A leucine on a short stretch of strand is the landmark of this site, with a pair of asparagines in the loop just before it and a helical patch of alanine and isoleucine just after. The target is a DinB-like domain-containing protein from an unclassified Paenibacillus, and the binder is a 118-residue nanobody. Nothing here is measured: every structure and every effect on binding comes from computational prediction.

Target sequence: MMQSLTEETGDRKYSPGKWSIKEVLGHVADTERIMAYRMLCIARGDRTPLPGYDENEYMAGASFAASGLSDILKDYSAVRCSTLTLLRGIMEEAWLRTGTANNGLISARALAAIIAGHERHHIHIIQERYLSIV

Starting nanobody: QVQLQESGGGLVQAGGSLRLSCAASAAISDFQYVGWYRQAPGKERAAAAAADFLGDTLAADSVKGRFTISRDNAKNTVYLQMNSLKPEDTAVYYCAASHSPFGSGMYWGQGTQVTVSS

The predicted pose of the binder on its target:
Amino acid sequence: MMQSLTEETGDRKYSPGKWSIKEVLGHVADTERIMAYRMLCIARGDRTPLPGYDENEYMAGASFAASGLSDILKDYSAVRCSTLTLLRGIMEEAWLRTGTANNGLISARALAAIIAGHERHHIHIIQERYLSIV
Amino acid sequence: QVQLQESGGGLVQAGGSLRLSCAASAAISDFQYVGWYRQAPGKERAAAAAADFLGDTLAADSVKGRFTISRDNAKNTVYLQMNSLKPEDTAVYYCAASHSPFGSGMYWGQGTQVTVSS
Repeated sequence: MMQSLTEETGDRKYSPGKWSIKEVLGHVADTERIMAYRMLCIARGDRTPLPGYDENEYMAGASFAASGLSDILKDYSAVRCSTLTLLRGIMEEAWLRTGTANNGLISARALAAIIAGHERHHIHIIQERYLSIV
Repeated sequence: QVQLQESGGGLVQAGGSLRLSCAASAAISDFQYVGWYRQAPGKERAAAAAADFLGDTLAADSVKGRFTISRDNAKNTVYLQMNSLKPEDTAVYYCAASHSPFGSGMYWGQGTQVTVSS
């Protein structure tokens, strides 16, 4: 899917006040790290309640606009690789384990599904609104 | 605006059962996460049971095997069946729902009191 994005395209916003493509990709990587951490803890049987986070505060702290697109994409790929190797090590029964994150009950397998769905959602938005790709 | 309304609370003897209902003003099939939360005196509100977007039902350790969440999409109602009640289960119980699988943007009911006497 990801067309060869350029540094200029990476700064594109489809509307004032919206995140640039670079910021969306950084947000997806940040979210995957957090969800993978939750998935790790819960799959390992750690019952400690896990905190929520504010994606806008994370965006404000990240300075993705000042980063190069190539560096953001490297990080995105490294995060995915780490997630995939974690998934391979989770035993069948561990997927059903439940914990608390952001004051809600959630299973390890739900977190894996959320990671995939969240990426799919944002890739669809980039294609449709930022790049006008059919 | 989604509104959630709980009913079915009350006073019950330890060891007894109670069934809470939560009526929604919008189709509950549109929610990715529904749950029951409770707040005991002097404690933070905490999740007791949930039904997630994968169709799994989840329960906190303190109520596992005793509380069962269910839903009836045709009636736009979420239920909490509470069995083998203990005095420690005394709390205000809240229905909650979210369009997000992460539980962000949660809609909350006003709460219903459950009191379990010894």

Residues are numbered sequentially along each chain, not by an antibody scheme. In the starting model, the nanobody's Ala47, Ala50 and Leu58 gather around the target's Leu105, while its Tyr33 and Tyr37 hydrogen bond to the backbone of Leu105 and Asn103. CDR2 and CDR3 cover the helical patch, and the nanobody's Asp56 and Asp61 form salt bridges with the target's Arg109 and Arg47. Each mutant is built on the best design so far, called the reference, and compared with it.

## Position 105

With aspartate in place of the nanobody's Gly105, predicted binding is essentially unchanged. Neither residue makes a steady contact with the target from this part of CDR3, so the new charge presumably has nothing to pair with or disturb. The starting design remains the reference.

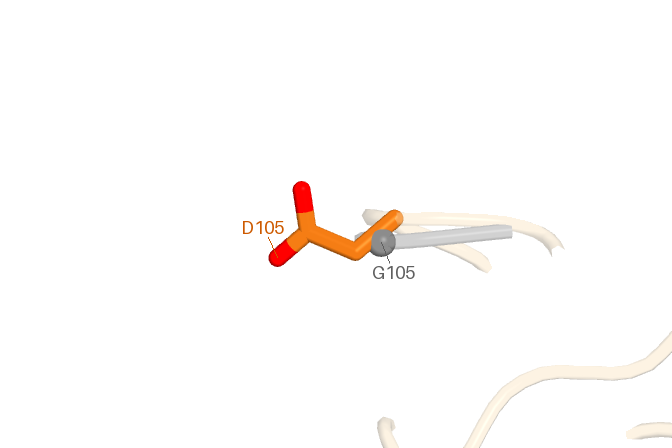
Aspartate in place of the nanobody's Gly105, with the old side chain gray and the new one orange; target residues, blue in these close-ups, are too distant to appear here. Only one of the repeated predictions is pictured each time, with dashes for its possible hydrogen bonds; the discussion ignores those that don't recur across predictions.

## Positions 33, 58 and 102

This mutant has isoleucine in place of Tyr33, tyrosine in place of Leu58 and glycine in place of Phe102, and it scores far below the reference. It cannot be placed reliably on the target, so only the old contacts are informative. Isoleucine's side chain cannot reproduce Tyr33's hydrogen bond, and glycine has nothing to replace Phe102's packing against the target's Met35, Ile114 and His118. Leu58's contacts with Thr98, Leu105 and Ile106 are also at stake. The loss cannot be assigned to any one substitution, and none is kept.

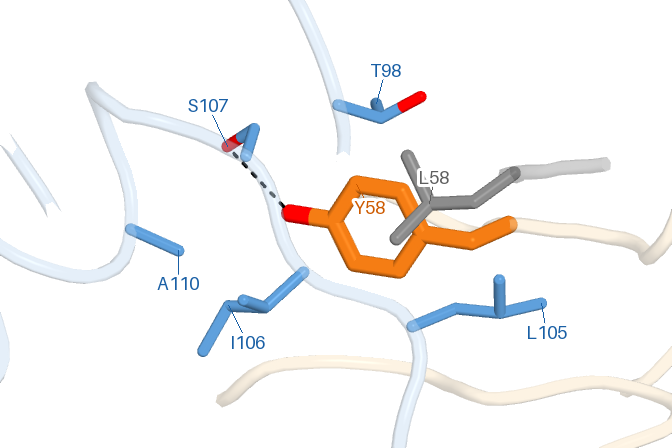
Tyrosine in place of Leu58, with the target's Thr98, Leu105, Ile106, Ser107 and Ala110.

## Position 33

Histidine in place of Tyr33, in CDR1, reduces predicted binding. The bound arrangement becomes uncertain too. Histidine is aromatic and can hydrogen bond, but it is shorter than tyrosine and plausibly cannot reach the backbone of the target's Leu105. Tyrosine stays.

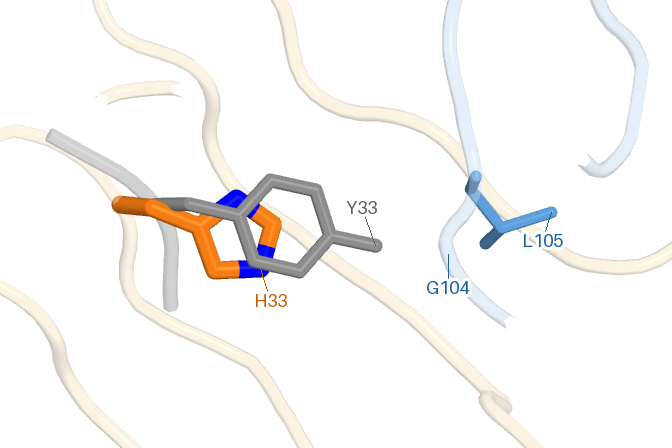
Histidine in place of Tyr33, beside the target's Gly104 and Leu105.

## Position 53

Put leucine in place of Phe53, in CDR2, and the modelled interaction gets weaker. The ring lies across the target's Ala110, Ala113 and Ile114. Leucine keeps Ala110 and Ile114 but loses Ala113, and the nanobody's Leu58 also slips off the target's Thr98. Being hydrophobic is apparently not enough here, and the shorter, forked side chain may cover the patch less well. The reference keeps Phe53.

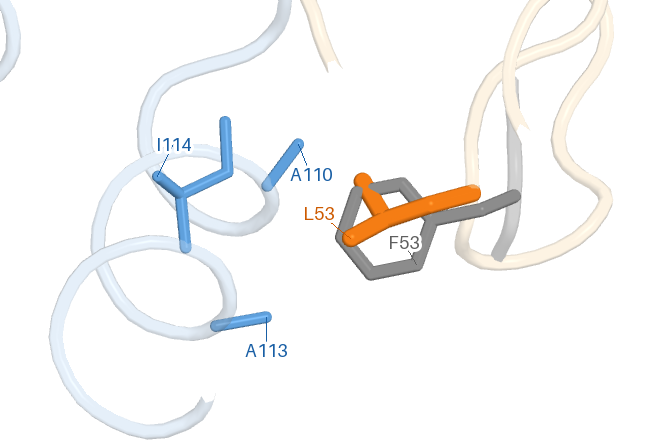
Leucine in place of Phe53, with the target's Ala110, Ala113 and Ile114.

## Position 52

Glutamate in place of Asp52 sharply decreases predicted affinity. This CDR2 aspartate only grazes the target's Ser107 and Ala110, and the mutant has no dependable bound model, so the contacts do not explain the drop. The charge is the same, which suggests that the extra methylene crowds the site or unsettles the loop. The substitution is dropped.

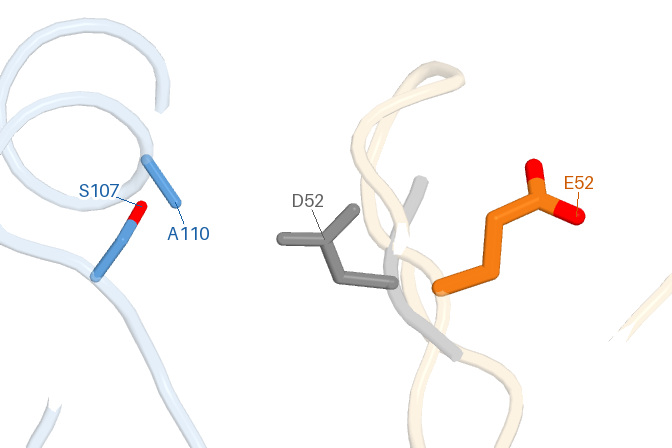
Glutamate in place of Asp52, near the target's Ser107 and Ala110.

## Valine at 53

A mutant with valine in place of Phe53 is predicted to bind more weakly. Where the ring packs against three residues of the target helix, valine merely brushes Ala110 and Ile114. As with leucine, Ala113 goes uncovered, pointing to a need for reach. Phe53 stays.

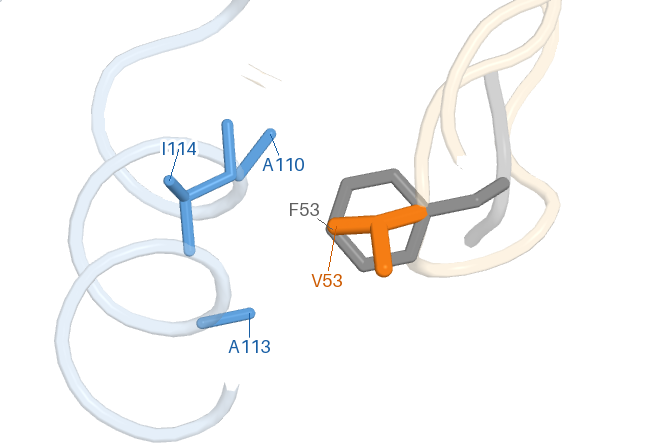
Valine in place of Phe53, with the target's Ala110, Ala113 and Ile114.

## Alanine at 33

With alanine in place of Tyr33, predicted binding is greatly reduced. No convincing complex emerges. A methyl group supplies neither the ring's bulk nor a hydrogen bond to the backbone of the target's Leu105. Taken with the histidine result, this suggests that tyrosine helps anchor the nanobody on the strand, and it is retained.

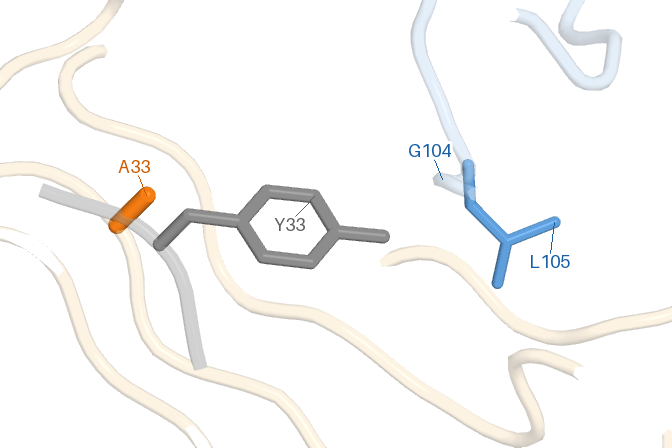
Alanine in place of Tyr33, beside the target's Gly104 and Leu105.

## Position 54

Tyrosine in place of Leu54 makes the modelled interaction much weaker. In the reference, this CDR2 leucine rests against the target's Arg109 and Ala110, near the salt bridge made by the nanobody's Asp56. The mutant's position on the target is unresolved, but a long, rigid ring may be too much for that space. Leu54 is kept.

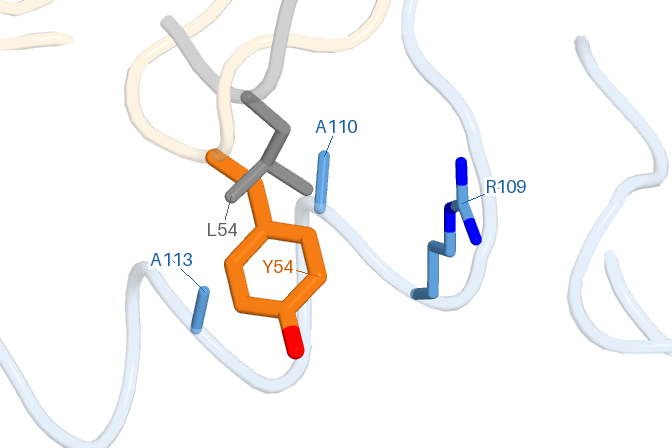
Tyrosine in place of Leu54, with the target's Arg109, Ala110 and Ala113.

## Positions 58, 99 and 102

Here the nanobody has tyrosine in place of Leu58, arginine in place of His99 and aspartate in place of Phe102, and predicted affinity increases. Tyr58, in CDR2, keeps the packing against the target's Thr98, Leu105 and Ile106 and adds Ser107, hydrogen bonding to both its backbone and its side chain. Asp102, in CDR3, gives up the target's Ile114 and His118, stays against Met35 and forms a salt bridge with Arg38. Position 99 has no steady contact before or after, and the nanobody's Ala50 loses touch with Leu105.

The new polar contacts could account for the gain, but no single substitution can be credited. All three go into the new reference.

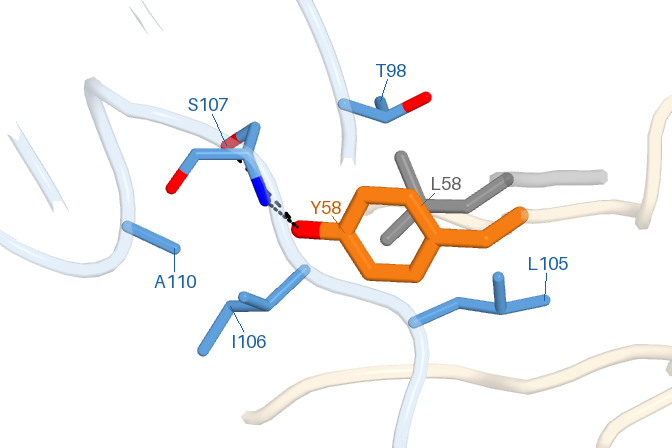
Tyrosine in place of Leu58, alongside the target's Thr98, Leu105, Ile106, Ser107 and Ala110.

## Positions 33, 52 and 58

Combining leucine in place of Tyr33, alanine in place of Asp52 and threonine in place of Tyr58 gives a mutant that scores far below the reference. Its binding mode is unclear. In the reference, Tyr33 packs against the target's Gly104 and Leu105 besides making its hydrogen bond, Tyr58 reaches from Thr98 to Ser107, and Asp52 just skims Ala110. Removing both rings probably costs much of the hold on the strand, though the three effects cannot be separated. None is carried forward.

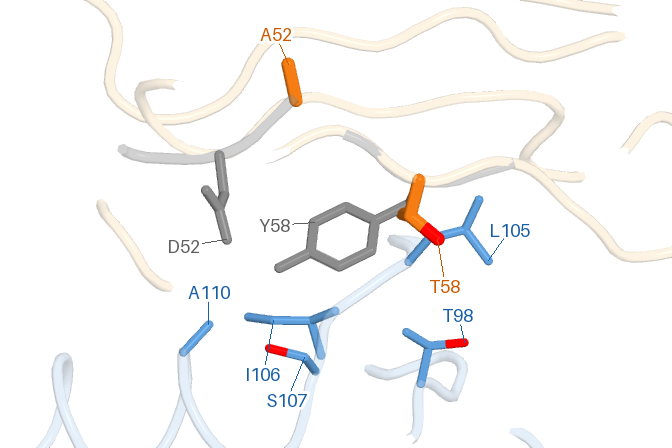
Threonine in place of Tyr58 and alanine in place of Asp52, laid onto the earlier design's pose near the target's Thr98, Leu105, Ile106, Ser107 and Ala110.

## Methionine at 53

Methionine in place of Phe53 improves predicted binding. Both side chains pack against the target's Ala113 and Ile114 in this background, so the contacts alone do not explain the gain. Methionine is long enough to reach Ala113, which leucine and valine miss, and its flexible chain may settle against the helix more comfortably than a ring. This mutant becomes the reference.

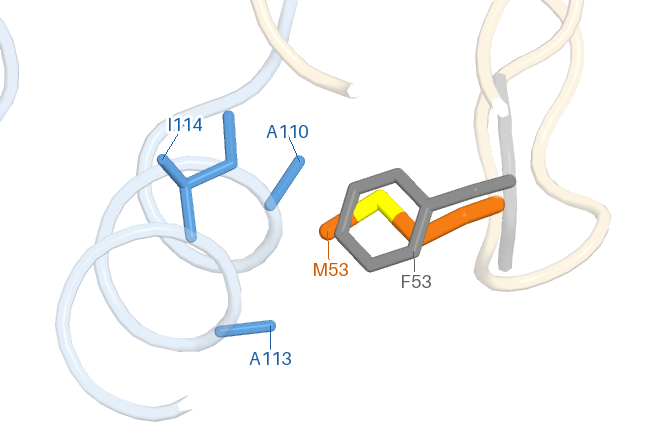
Methionine in place of Phe53, with the target's Ala110, Ala113 and Ile114.

## Positions 53, 58 and 105

With phenylalanine in place of Met53, leucine in place of Tyr58 and aspartate in place of Gly105, the mutant scores about level with the reference. Leu58 loses all of tyrosine's contacts with the target's Ser107, and the nanobody's Asp102 leaves Met35. In exchange, Phe53 adds the target's Ala110, and the nanobody's Tyr33 and Ala50 pack against Leu105. Asp105 again has no steady partner.

Gains and losses may cancel, and the hydrogen bonds to Ser107 appear dispensable in this combination. The reference keeps Met53, Tyr58 and Gly105.

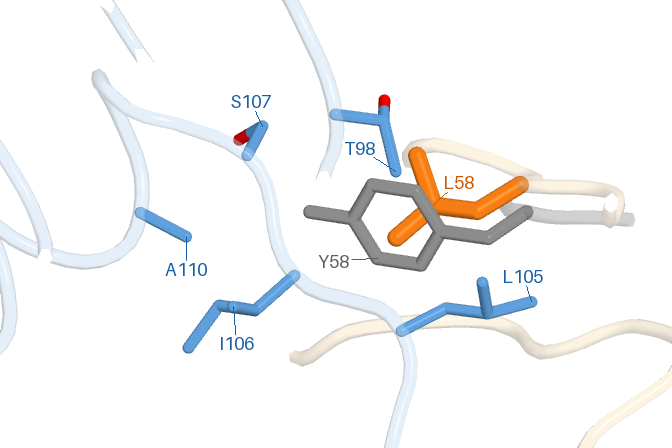
Leucine in place of Tyr58, with the target's Thr98, Leu105, Ile106, Ser107 and Ala110.

## Position 103

Given threonine in place of Gly103, the nanobody is predicted to bind more tightly. This CDR3 glycine makes only slight contact with the target's Asn102, whereas threonine hydrogen bonds to both its backbone and its side chain. The framework's Tyr37 also regains packing against the target's Asn103. A small hydroxyl-bearing residue seems well suited to this polar loop, and it may steady CDR3 too. Thr103 joins the reference.

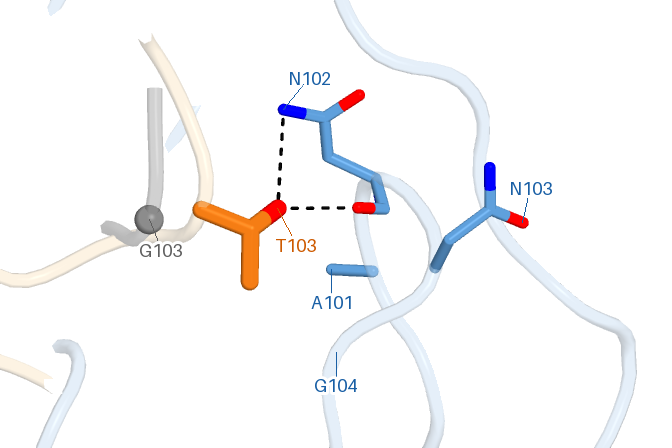
Threonine in place of Gly103, with the target's Ala101, Asn102, Asn103 and Gly104.

## Position 102

Predicted affinity decreases with valine in place of the nanobody's Asp102. By now the aspartate only lightly touches the target's Met35, Arg38 and Ile114, and valine retains just a faint contact with Ile114. Even without a steady salt bridge, the negative charge may benefit from lying near Arg38, while valine looks too short to recover the packing phenylalanine had here. Asp102 stays.

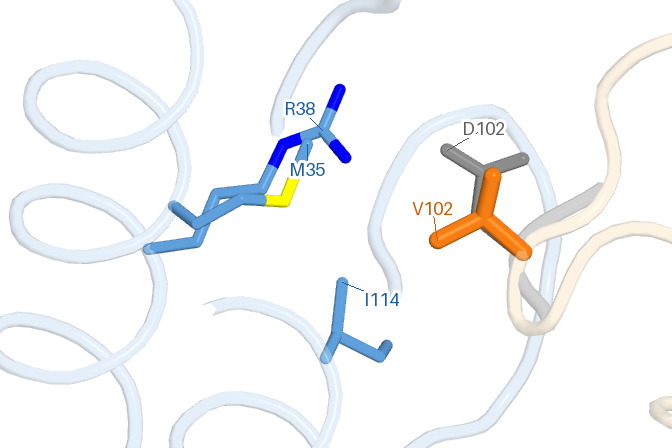
Valine in place of Asp102, near the target's Met35, Arg38 and Ile114.

## Positions 33, 56 and 101

This mutant carries phenylalanine in place of Tyr33, proline in place of Asp56 and isoleucine in place of Pro101, and the modelled interaction gets far weaker. There is no trustworthy complex to inspect. Phenylalanine lacks the hydroxyl for bonding to the backbone of the target's Leu105, proline cannot form the salt bridge with Arg109, and isoleucine replaces a residue that sits against Ile114. Adding one proline and removing another could also reshape CDR2 and CDR3. Any of these might contribute, and the reference is left as it is.

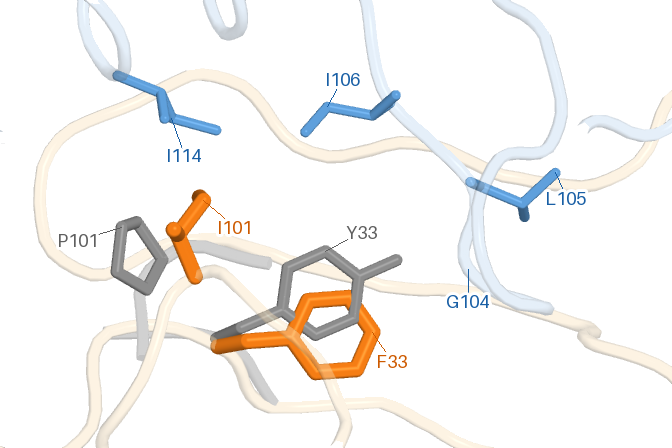
Isoleucine in place of Pro101 and phenylalanine in place of Tyr33, laid onto the earlier design's pose near the target's Gly104, Leu105, Ile106 and Ile114.

## The resulting design

The best design overall has methionine in place of Phe53, tyrosine in place of Leu58, arginine in place of His99, aspartate in place of Phe102 and threonine in place of Gly103. It scores far above the starting nanobody, and its interface is predicted with confidence.

Final nanobody: QVQLQESGGGLVQAGGSLRLSCAASAAISDFQYVGWYRQAPGKERAAAAAADMLGDTYAADSVKGRFTISRDNAKNTVYLQMNSLKPEDTAVYYCAASRSPDTSGMYWGQGTQVTVSS

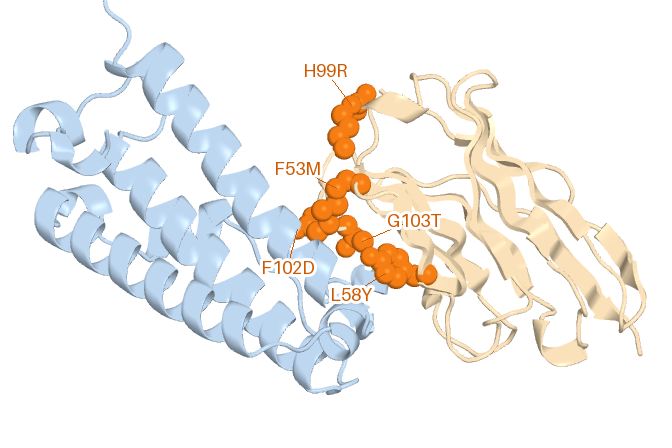
The whole final complex, with the target pale blue, the nanobody pale orange and the side chains that differ from the start as orange spheres.

## What this target wants

Along the target's stretch from Asn102 to Ser107, the predictions favor hydrogen bonds to the backbone combined with packing around Leu105. The nanobody's Tyr33, Tyr37, Ala47, Tyr58 and Thr103 provide these. Every mutant lacking Tyr33 fares worse, and threonine beats glycine at 103. Position 58 appears to accept either tyrosine or leucine.

On the target helix bearing Ala110, Ala113 and Ile114, the models prefer a long hydrophobic side chain at nanobody position 53, with methionine ahead of phenylalanine, flanked by Leu54 and Pro101. The nanobody's Asp56 and Asp61 meet the target's Arg109 and Arg47, although neither is tested alone, and aspartate is favored over valine at 102, near Arg38.

The predictions argue against replacing Tyr33, putting leucine or valine at 53, lengthening Asp52 to glutamate, or enlarging Leu54 to tyrosine. Aspartate at nanobody position 105, away from the target, offers no predicted gain.